# Shaping a minibinder against single-stranded DNA-binding protein

The target, single-stranded DNA-binding protein: MINNVTLVGRLVRDPELKYTASNIANTKVTLAVNRRFKNATGEREADFINLVLWKQNAENFANWMHKGGLVGIVGSIQTRNYENQQGQRVYVTEVLVDHFQSLESRPENQSNQQHPRQPAPVQSRQENPFSNSKPMDISDDELPF

The starting binder, a 72-residue design with three helices: DMFLRRLERLLVEAGRMAPYSKHFLRALMRSFRRTYREIETNPAIGPETAREIMDSMLAVAEDVHDAARRQQ

Computed backbone of the complex, before any changes:
Amino acid sequence: MINNVTLVGRLVRDPELKYTASNIANTKVTLAVNRRFKNATGEREADFINLVLWKQNAENFANWMHKGGLVGIVGSIQTRNYENQQGQRVYVTEVLVDHFQSLESRPENQSNQQHPRQPAPVQSRQENPFSNSKPMDISDDELPF
Amino acid sequence: DMFLRRLERLLVEAGRMAPYSKHFLRALMRSFRRTYREIETNPAIGPETAREIMDSMLAVAEDVHDAARRQQ
Repeated sequence: MINNVTLVGRLVRDPELKYTASNIANTKVTLAVNRRFKNATGEREADFINLVLWKQNAENFANWMHKGGLVGIVGSIQTRNYENQQGQRVYVTEVLVDHFQSLESRPENQSNQQHPRQPAPVQSRQENPFSNSKPMDISDDELPF
Repeated sequence: DMFLRRLERLLVEAGRMAPYSKHFLRALMRSFRRTYREIETNPAIGPETAREIMDSMLAVAEDVHDAARRQQ
């Protein structure tokens, strides 16, 4: 059974990072995704998609993304439900994010070394611990593709 | 087959133009291959639905590529 989602869109607000009682990071945010075609009035409508991220993904997303940011998403649809105060069953559809990538140009604060603009000025690439952790999920699809 | 190669070329080029995560690009391409395989093997997916899905995959790949080009 296939359940995979790929999205490109912009955040409608800053990501909301929270921690559970068990200290597990959770980030929720709404993504605006423009439809491919304009409506009868020449305007391009948007869909608003609820994203959910957990653990390291949640912390990374909240740290790197901001309101209005352009992001690429790979994930899957998840559903849940609950009973509201009026006793009605409320169903929620969310996208569980497996991978994300900021697609923005470098913001003016110069903190985004994700851009190749400077071949990392002369310095050895300052290694962050995240980049050397856990390639243990080595996949046989190691690339270029 | 040619369709998947087109998607792959867009993502490879995007990775050359912008410092996008290899893990992300691989995950995206893997998602495309899985979806394309489903289109090929599932008789419940008719031609119109298959075309709509393929157009959507292409739109995502083009959006990633366009974003990368804008960063040059």

The site centers on the target's β-strands, where Thr6, Val8, Gly72, Ile73, Val74 and His99 through Gln101 form a surface for the binder's second and third helices. The target's Ile2, Asn4, Arg36 and Leu103 through Ser105 lie in loops around it, and its terminal Phe145 initially meets the binder's first two helices.

All structures and outcomes here come from calculation, and none has been measured. Every substitution is in the binder, and each design is compared with its parent, the best design up to that point.

## 1. Glu8Arg and Ser56Asp

In the starting binder, Glu8 of helix 1 rests against the target's Phe145, and Ser56 of helix 3 grazes the target's Arg36. The pair is predicted to be beneficial and becomes the parent. In a shifted pose, Arg8 hydrogen-bonds to the Phe145 backbone and Asp56 forms a salt bridge with Arg36. Either could help, since each brings a charge that complements its surroundings: the acidic tail in one case, an arginine in the other.

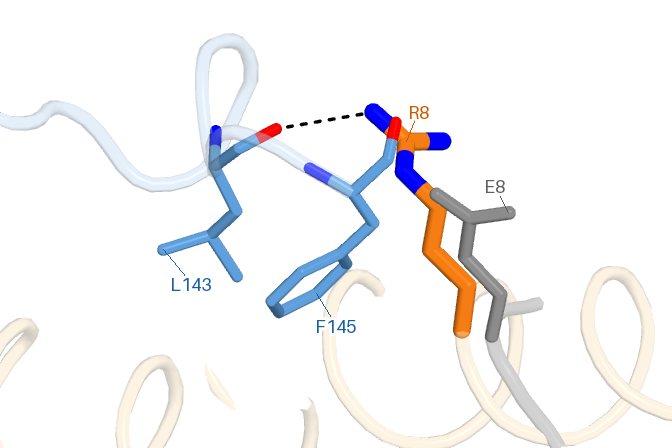
Glu8Arg near the target's Leu143 and Phe145, with the old side chain gray, the new one orange and target residues blue. These views use one predicted model apiece and draw its polar contacts as dashes; some don't hold up in repeat predictions, and the text doesn't count them.

## 2. Glu38Ile and Ala59Val

Glu38 in helix 2 lies against the target's Ile2, and Ala59 in helix 3 against its Arg36. Predicted affinity is much lower. Both new residues keep those partners, so the contacts offer no explanation, though the binder moves, perhaps to accommodate the β-branched side chains.

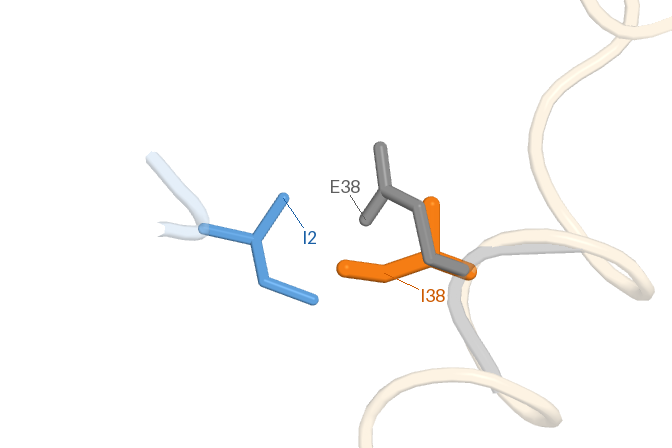
Glu38Ile beside the target's Ile2, with the old binder overlaid on the new pose.

## 3. His23Lys and Arg33Met

Both positions are in helix 2, where His23 brushes the target's His99 and Met136 and Arg33 has no consistent partner. This design is predicted to bind more tightly and becomes the parent. The pose adjusts and Lys23 settles against His99, while Met33 remains free. Lysine's long, flexible chain may reach the target's ring more easily, although the methionine could contribute indirectly.

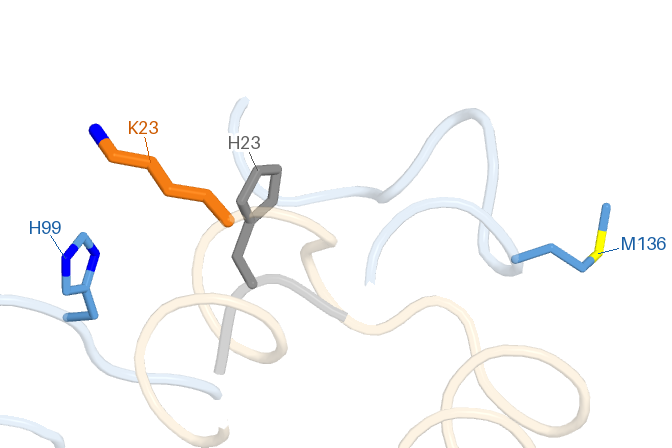
His23Lys with the target's His99 and Met136.

## 4. Arg5Ala and Gln71Glu

Arg5 in helix 1 makes no regular contact, while Gln71, at the end of helix 3, touches the target's Glu104 and Ser105. The substitutions are expected to hurt. Glu71 hydrogen-bonds to the Ser105 backbone but leaves Glu104, possibly through charge repulsion. As the binder moves, its Ser31 also loses a hydrogen bond to the target's Asn4.

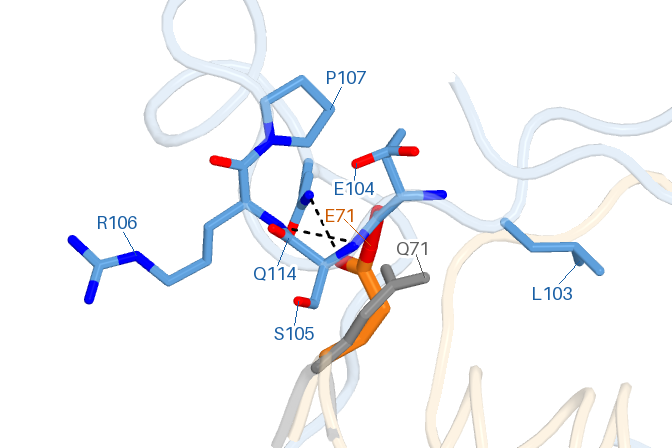
Gln71Glu by the target's Leu103 through Pro107, with the old binder overlaid on the new pose.

## 5. Arg26Tyr, Ala27Ile, Arg37His and Glu52Asp

In helix 2, Ala27 sits against the target's His99, while Arg26 and Arg37 lack stable partners. Glu52 in helix 3 only skims the target's Arg36. The combination is strongly disfavored by the calculation, which finds no reliable placement for the binder. Crowding by isoleucine at 27 is a plausible cause, but the four changes cannot be separated.

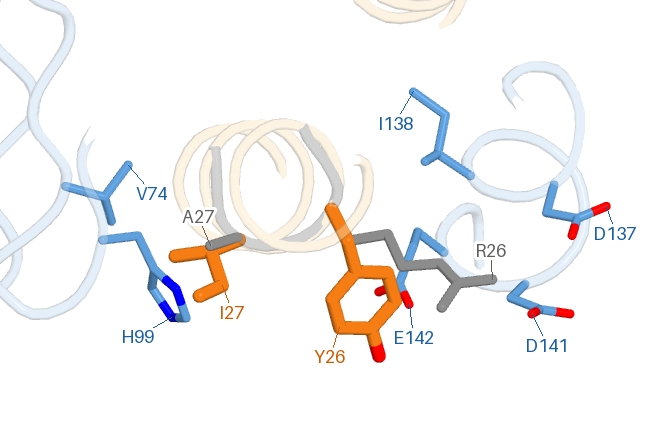
Arg26Tyr and Ala27Ile superposed on the parent's pose, with the target's Val74, His99, Asp137 and Ile138.

## 6. Tyr20Phe and Glu52Arg

Tyr20, in the loop before helix 2, leans on the target's Gln101 and Leu103, and Glu52 has its marginal contact with the target's Arg36. This design is predicted to bind more weakly. Phe20 keeps both partners, but Arg52 makes no lasting contact, perhaps repelled by Arg36. In the altered pose, the binder's Leu11, Val12 and Leu25 reach the target's Phe145, while its Gln71 leaves the target's Glu104.

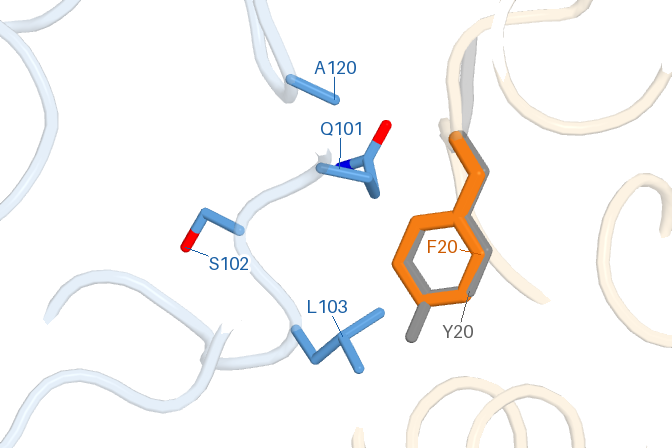
Tyr20Phe near the target's Gln101 through Leu103, with the old binder overlaid on the new pose.

## 7. Tyr20Phe and Asp56Asn

Tyr20 again gives up its hydroxyl beside the target's Gln101 and Leu103, this time along with a change to Asp56, the salt-bridge partner of the target's Arg36. The pair is predicted to be deleterious. Phe20 holds its contacts, neutral Asn56 hardly reaches Arg36, and the binder's Ser31 loses its bond to the target's Asn4. Two setbacks with Phe20 suggest that the hydroxyl is useful, though both involve another substitution.

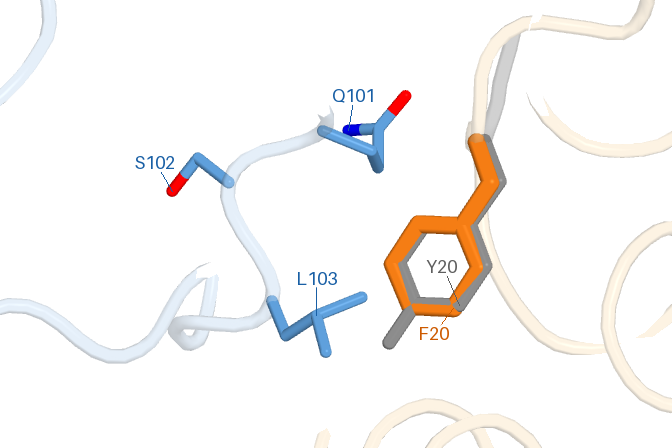
Tyr20Phe and the target's Gln101, Ser102 and Leu103, with the old binder overlaid on the new pose.

## 8. Tyr20Arg and Ala67Arg

Tyr20 and helix 3's Ala67 both touch the target's Leu103, and Tyr20 also meets its Gln101. Predicted affinity falls sharply, and the calculation cannot settle on a bound arrangement. Two long, charged side chains are probably poor replacements for a ring and a methyl group around a hydrophobic leucine.

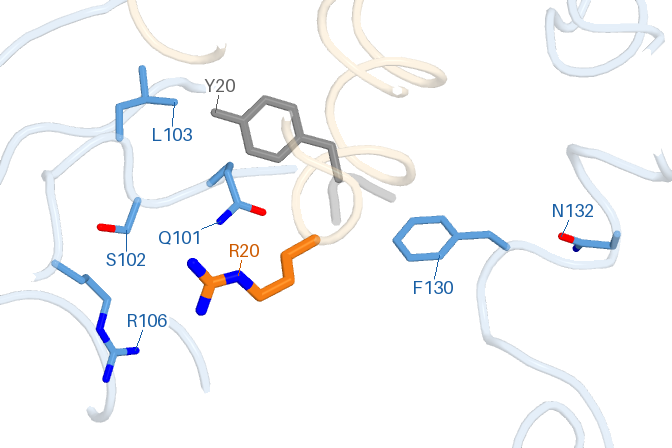
Tyr20Arg among the target's Gln101, Ser102, Leu103 and Arg106.

## 9. Arg8Tyr and Leu28Tyr

In the current parent, Arg8 no longer has a persistent partner, whereas Leu28 in helix 2 nestles against the target's Thr6 and Val74. The changes are expected to hurt badly, and no trustworthy pose emerges. Position 28 is the likelier cause, since a rigid ring with a polar tip may not fit where leucine meets the strands.

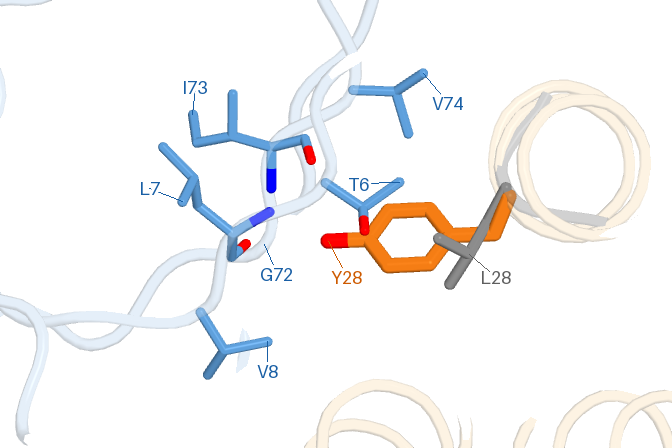
Leu28Tyr superposed on the parent's pose, with the target's Thr6, Val8 and Gly72 through Val74.

## 10. Leu11Phe, Lys23Glu, Arg37His and Asp55Asn

Lys23 lies along the target's His99, and Asp55 in helix 3 lightly touches its Arg36. Leu11 in helix 1 and Arg37 have no fixed partners. This design is predicted to bind far more weakly. All four positions keep their contact patterns, and the shifted binder even adds contacts, including one from its Phe32 to the target's Thr6. Charge reversal near the target's Asp98 may matter, but the contacts do not account for the loss.

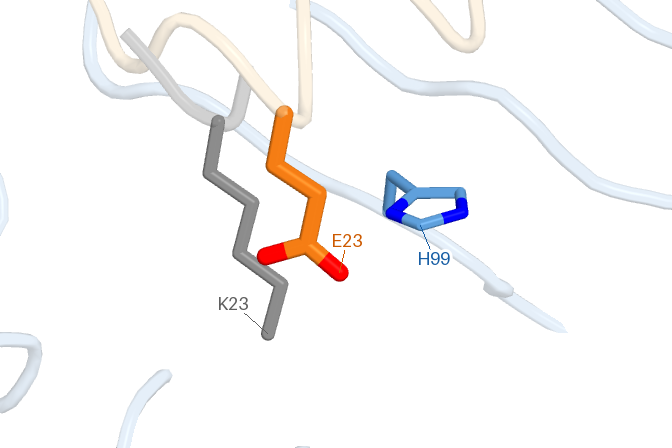
Lys23Glu next to the target's His99.

## 11. Val12Ile and Phe32Leu

Val12 in helix 1 has no dependable contact in the parent, and Phe32 in helix 2 just reaches the target's Thr6. Predicted affinity is lower. The pose changes but neither position gains or loses a partner, so the cause is unclear. Altered packing between the binder's own helices is one possibility.

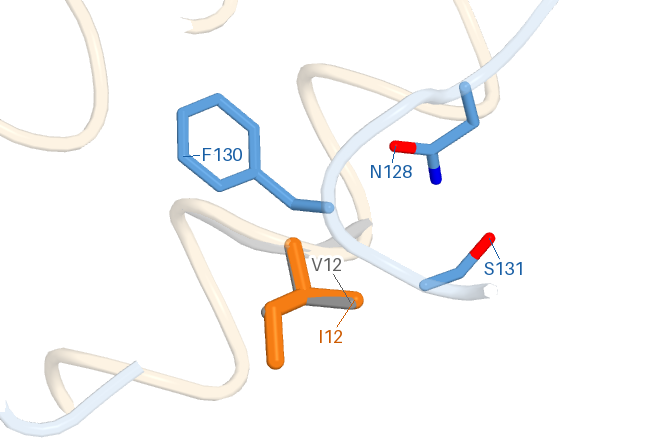
Val12Ile with the target's Asn128, Phe130 and Ser131, and the old binder overlaid on the new pose.

## 12. Ala27Arg and His65Ala

Ala27 faces the target's His99 at close range, while His65 in helix 3 has no regular partner. The pair is predicted to be strongly deleterious, leaving the binder without a well-defined position. As in design 5, a larger residue at 27 accompanies the loss of the pose, which suggests little spare room there.

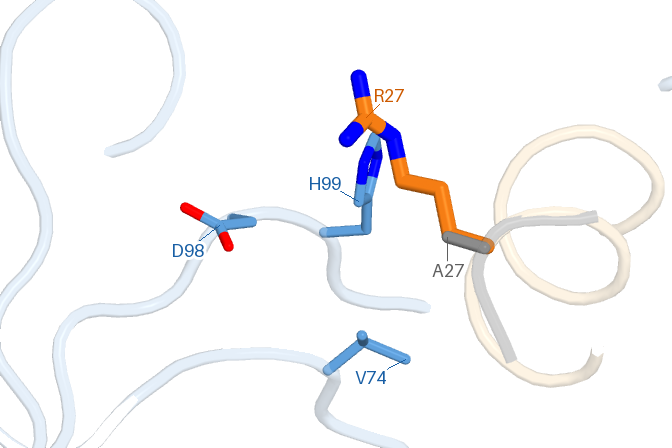
Ala27Arg superposed on the parent's pose, with the target's Val74, Asp98 and His99.

## 13. Ser31Ala and Asp56Ser

Ser31 in helix 2 hydrogen-bonds to the target's Asn4, and Asp56, which returns to its starting identity, forms the salt bridge with the target's Arg36. The design is favored by the calculation and becomes the parent. The binder repositions, with Ala31 lightly touching the target's Asn4, Thr6 and Val74 and Ser56 disengaged. Alanine stabilizes helices and may suit this partly nonpolar patch. Neither polar link appears essential, so their loss is an incomplete explanation for designs 4 and 7.

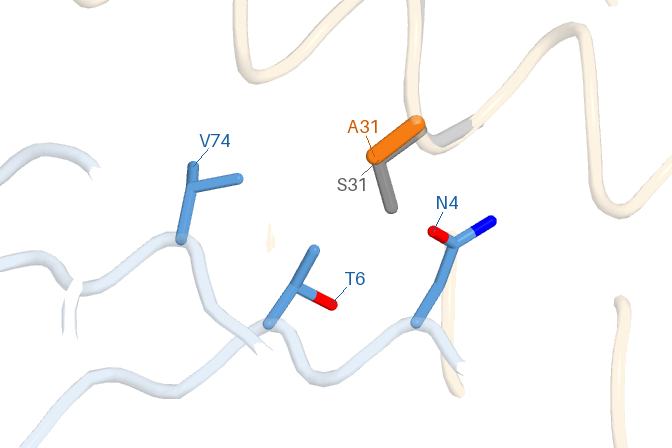
Ser31Ala with the target's Asn4, Thr6 and Val74.

## 14. Val60Asn and Gln71His

Val60 in helix 3 presses against the target's Thr6. In this parent, Gln71 hydrogen-bonds to the backbone of the target's Leu103 and Glu104 and touches its Ser105. Predicted affinity is far lower. Asn60 gains hydrogen bonds to Thr6, while His71 retains only the Ser105 contact. The new bonds may not repay the cost of stripping water from an amide, and histidine seems unable to reproduce glutamine's hold on the backbone.

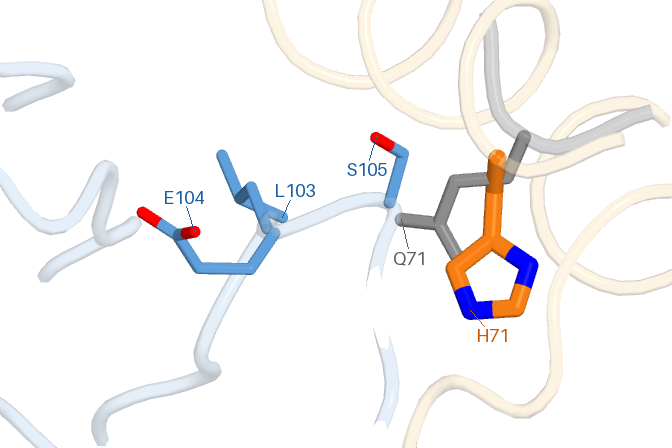
Gln71His beside the target's Leu103, Glu104 and Ser105.

## 15. Met2Leu, Arg34Gln, Thr49Glu and Asp63Glu

Arg34 in helix 2 hydrogen-bonds to the target's Asn4, and Asp63 in helix 3 abuts its Val8. Met2 in helix 1 and Thr49 in helix 3 have no stable partners. The set is expected to help and is carried forward as the parent. Gln34 only brushes the target's Ile2 and Asn4, Glu63 stays on Val8, and a shift brings the binder's Ala27 against the target's Val74. Closer seating and glutamate's greater helix propensity may contribute, but no single substitution can be credited.

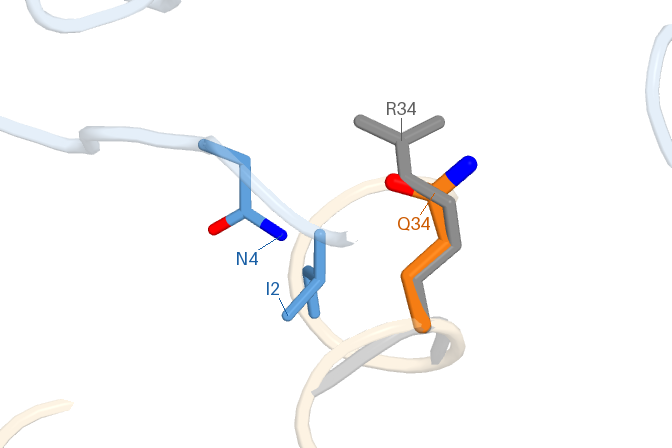
Arg34Gln near the target's Ile2 and Asn4, with the old binder overlaid on the new pose.

## 16. Phe24Tyr and Ala67Thr

Phe24 in helix 2 covers the target's Gly72 through Val74 and His99 through Gln101, while Ala67 adjoins its Leu103. The calculation strongly disfavors this design. Both residues keep their partners, though the binder shifts and picks up contacts with the target's tail. Each substitution adds a hydroxyl, which may be costly in a close-fitting, largely nonpolar spot.

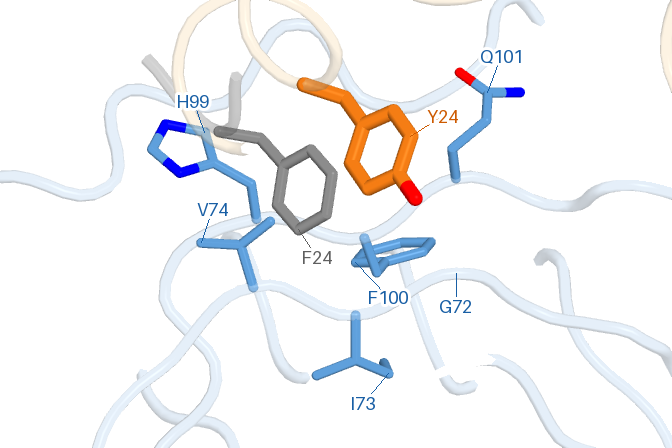
Phe24Tyr against the target's Gly72 through Val74 and His99 through Gln101.

## 17. Ser21Tyr and Glu38Lys

Ser21, in the loop before helix 2, forms a backbone hydrogen bond to the target's Gln101, and Glu38 contacts its Ile2. Binding is predicted to be much weaker. Lys38 stays on Ile2, but Tyr21 trades the hydrogen bond for packing against Gln101 and the target's Leu103. The binder's Tyr20 loses Leu103 and its Lys23 leaves the target's His99, despite new tail contacts elsewhere. The added ring probably pushes the loop out of register.

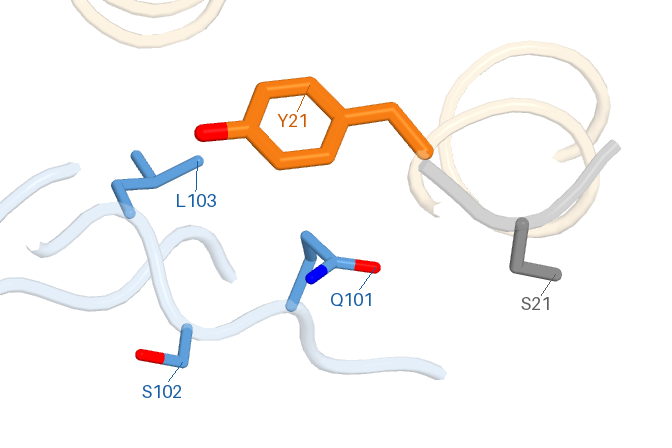
Ser21Tyr by the target's Gln101 through Leu103, with the old binder overlaid on the new pose.

## 18. Ser21Thr and Lys23Phe

Ser21 supplies the backbone bond to the target's Gln101, and Lys23 rests on its His99. The pair is expected to hurt considerably. Thr21 touches Gln101 without that bond, Phe23 finds no lasting partner, and the displaced binder loses the contact between its Ala27 and the target's Val74. Together with design 17, this suggests that position 21 has little tolerance for extra bulk.

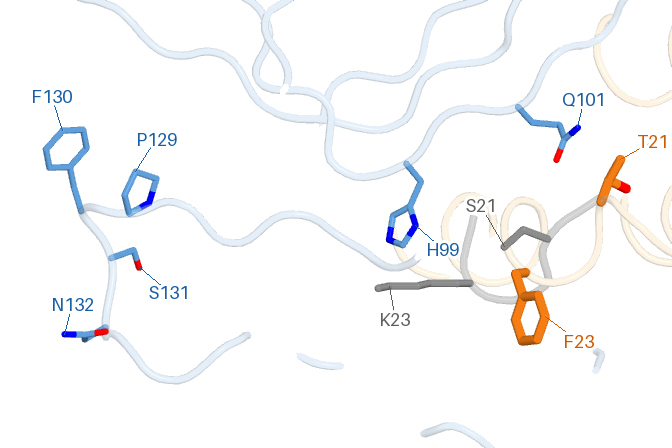
Ser21Thr and Lys23Phe with the target's His99, Gln101 and Pro129 through Asn132.

## The resulting binder

Design 15 is the best overall, with a confidently modelled interface and much higher predicted affinity than the start. It carries Met2Leu, Glu8Arg, His23Lys, Ser31Ala, Arg33Met, Arg34Gln, Thr49Glu and Asp63Glu.

Its sequence: DLFLRRLRRLLVEAGRMAPYSKKFLRALMRAFMQTYREIETNPAIGPEEAREIMDSMLAVAEEVHDAARRQQ

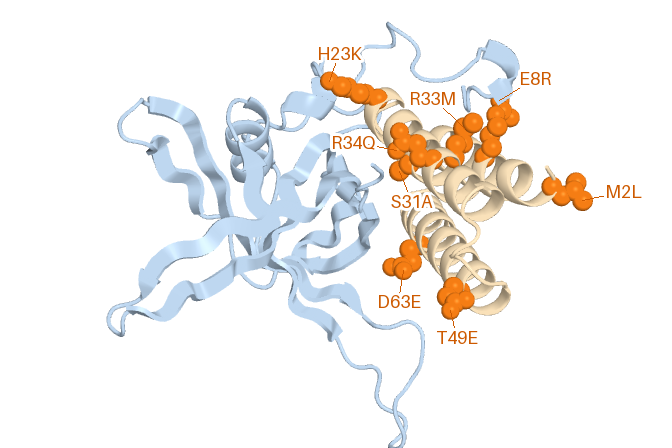
The whole final complex, with the target pale blue, the binder pale orange and side chains that differ from the start as orange spheres.

## What this target asks of a binder

The predictions favor a close, mostly nonpolar fit to the strands. On the binder, that means Phe24 over the target's Gly72 through Val74 and His99 through Gln101, Leu28 and Val60 at its Thr6, and small alanines at 27, 31 and 67. Around this core, they favor the binder's Tyr20 by the target's Leu103, Ser21 bonded to its Gln101, Lys23 on its His99, and Gln71 gripping the backbone at Leu103. Glutamates at binder positions 38 and 63 accompany the best results, beside the target's Ile2 and Val8.

The calculations argue against extra bulk at binder positions 21, 27 and 67, and against polar groups at 24, 28 and 60. Contacts with the target's tail come and go, often appearing in designs predicted to be weaker, and a salt bridge to its Arg36 seems optional. Because every design changes at least two residues, these preferences remain inferences from combinations.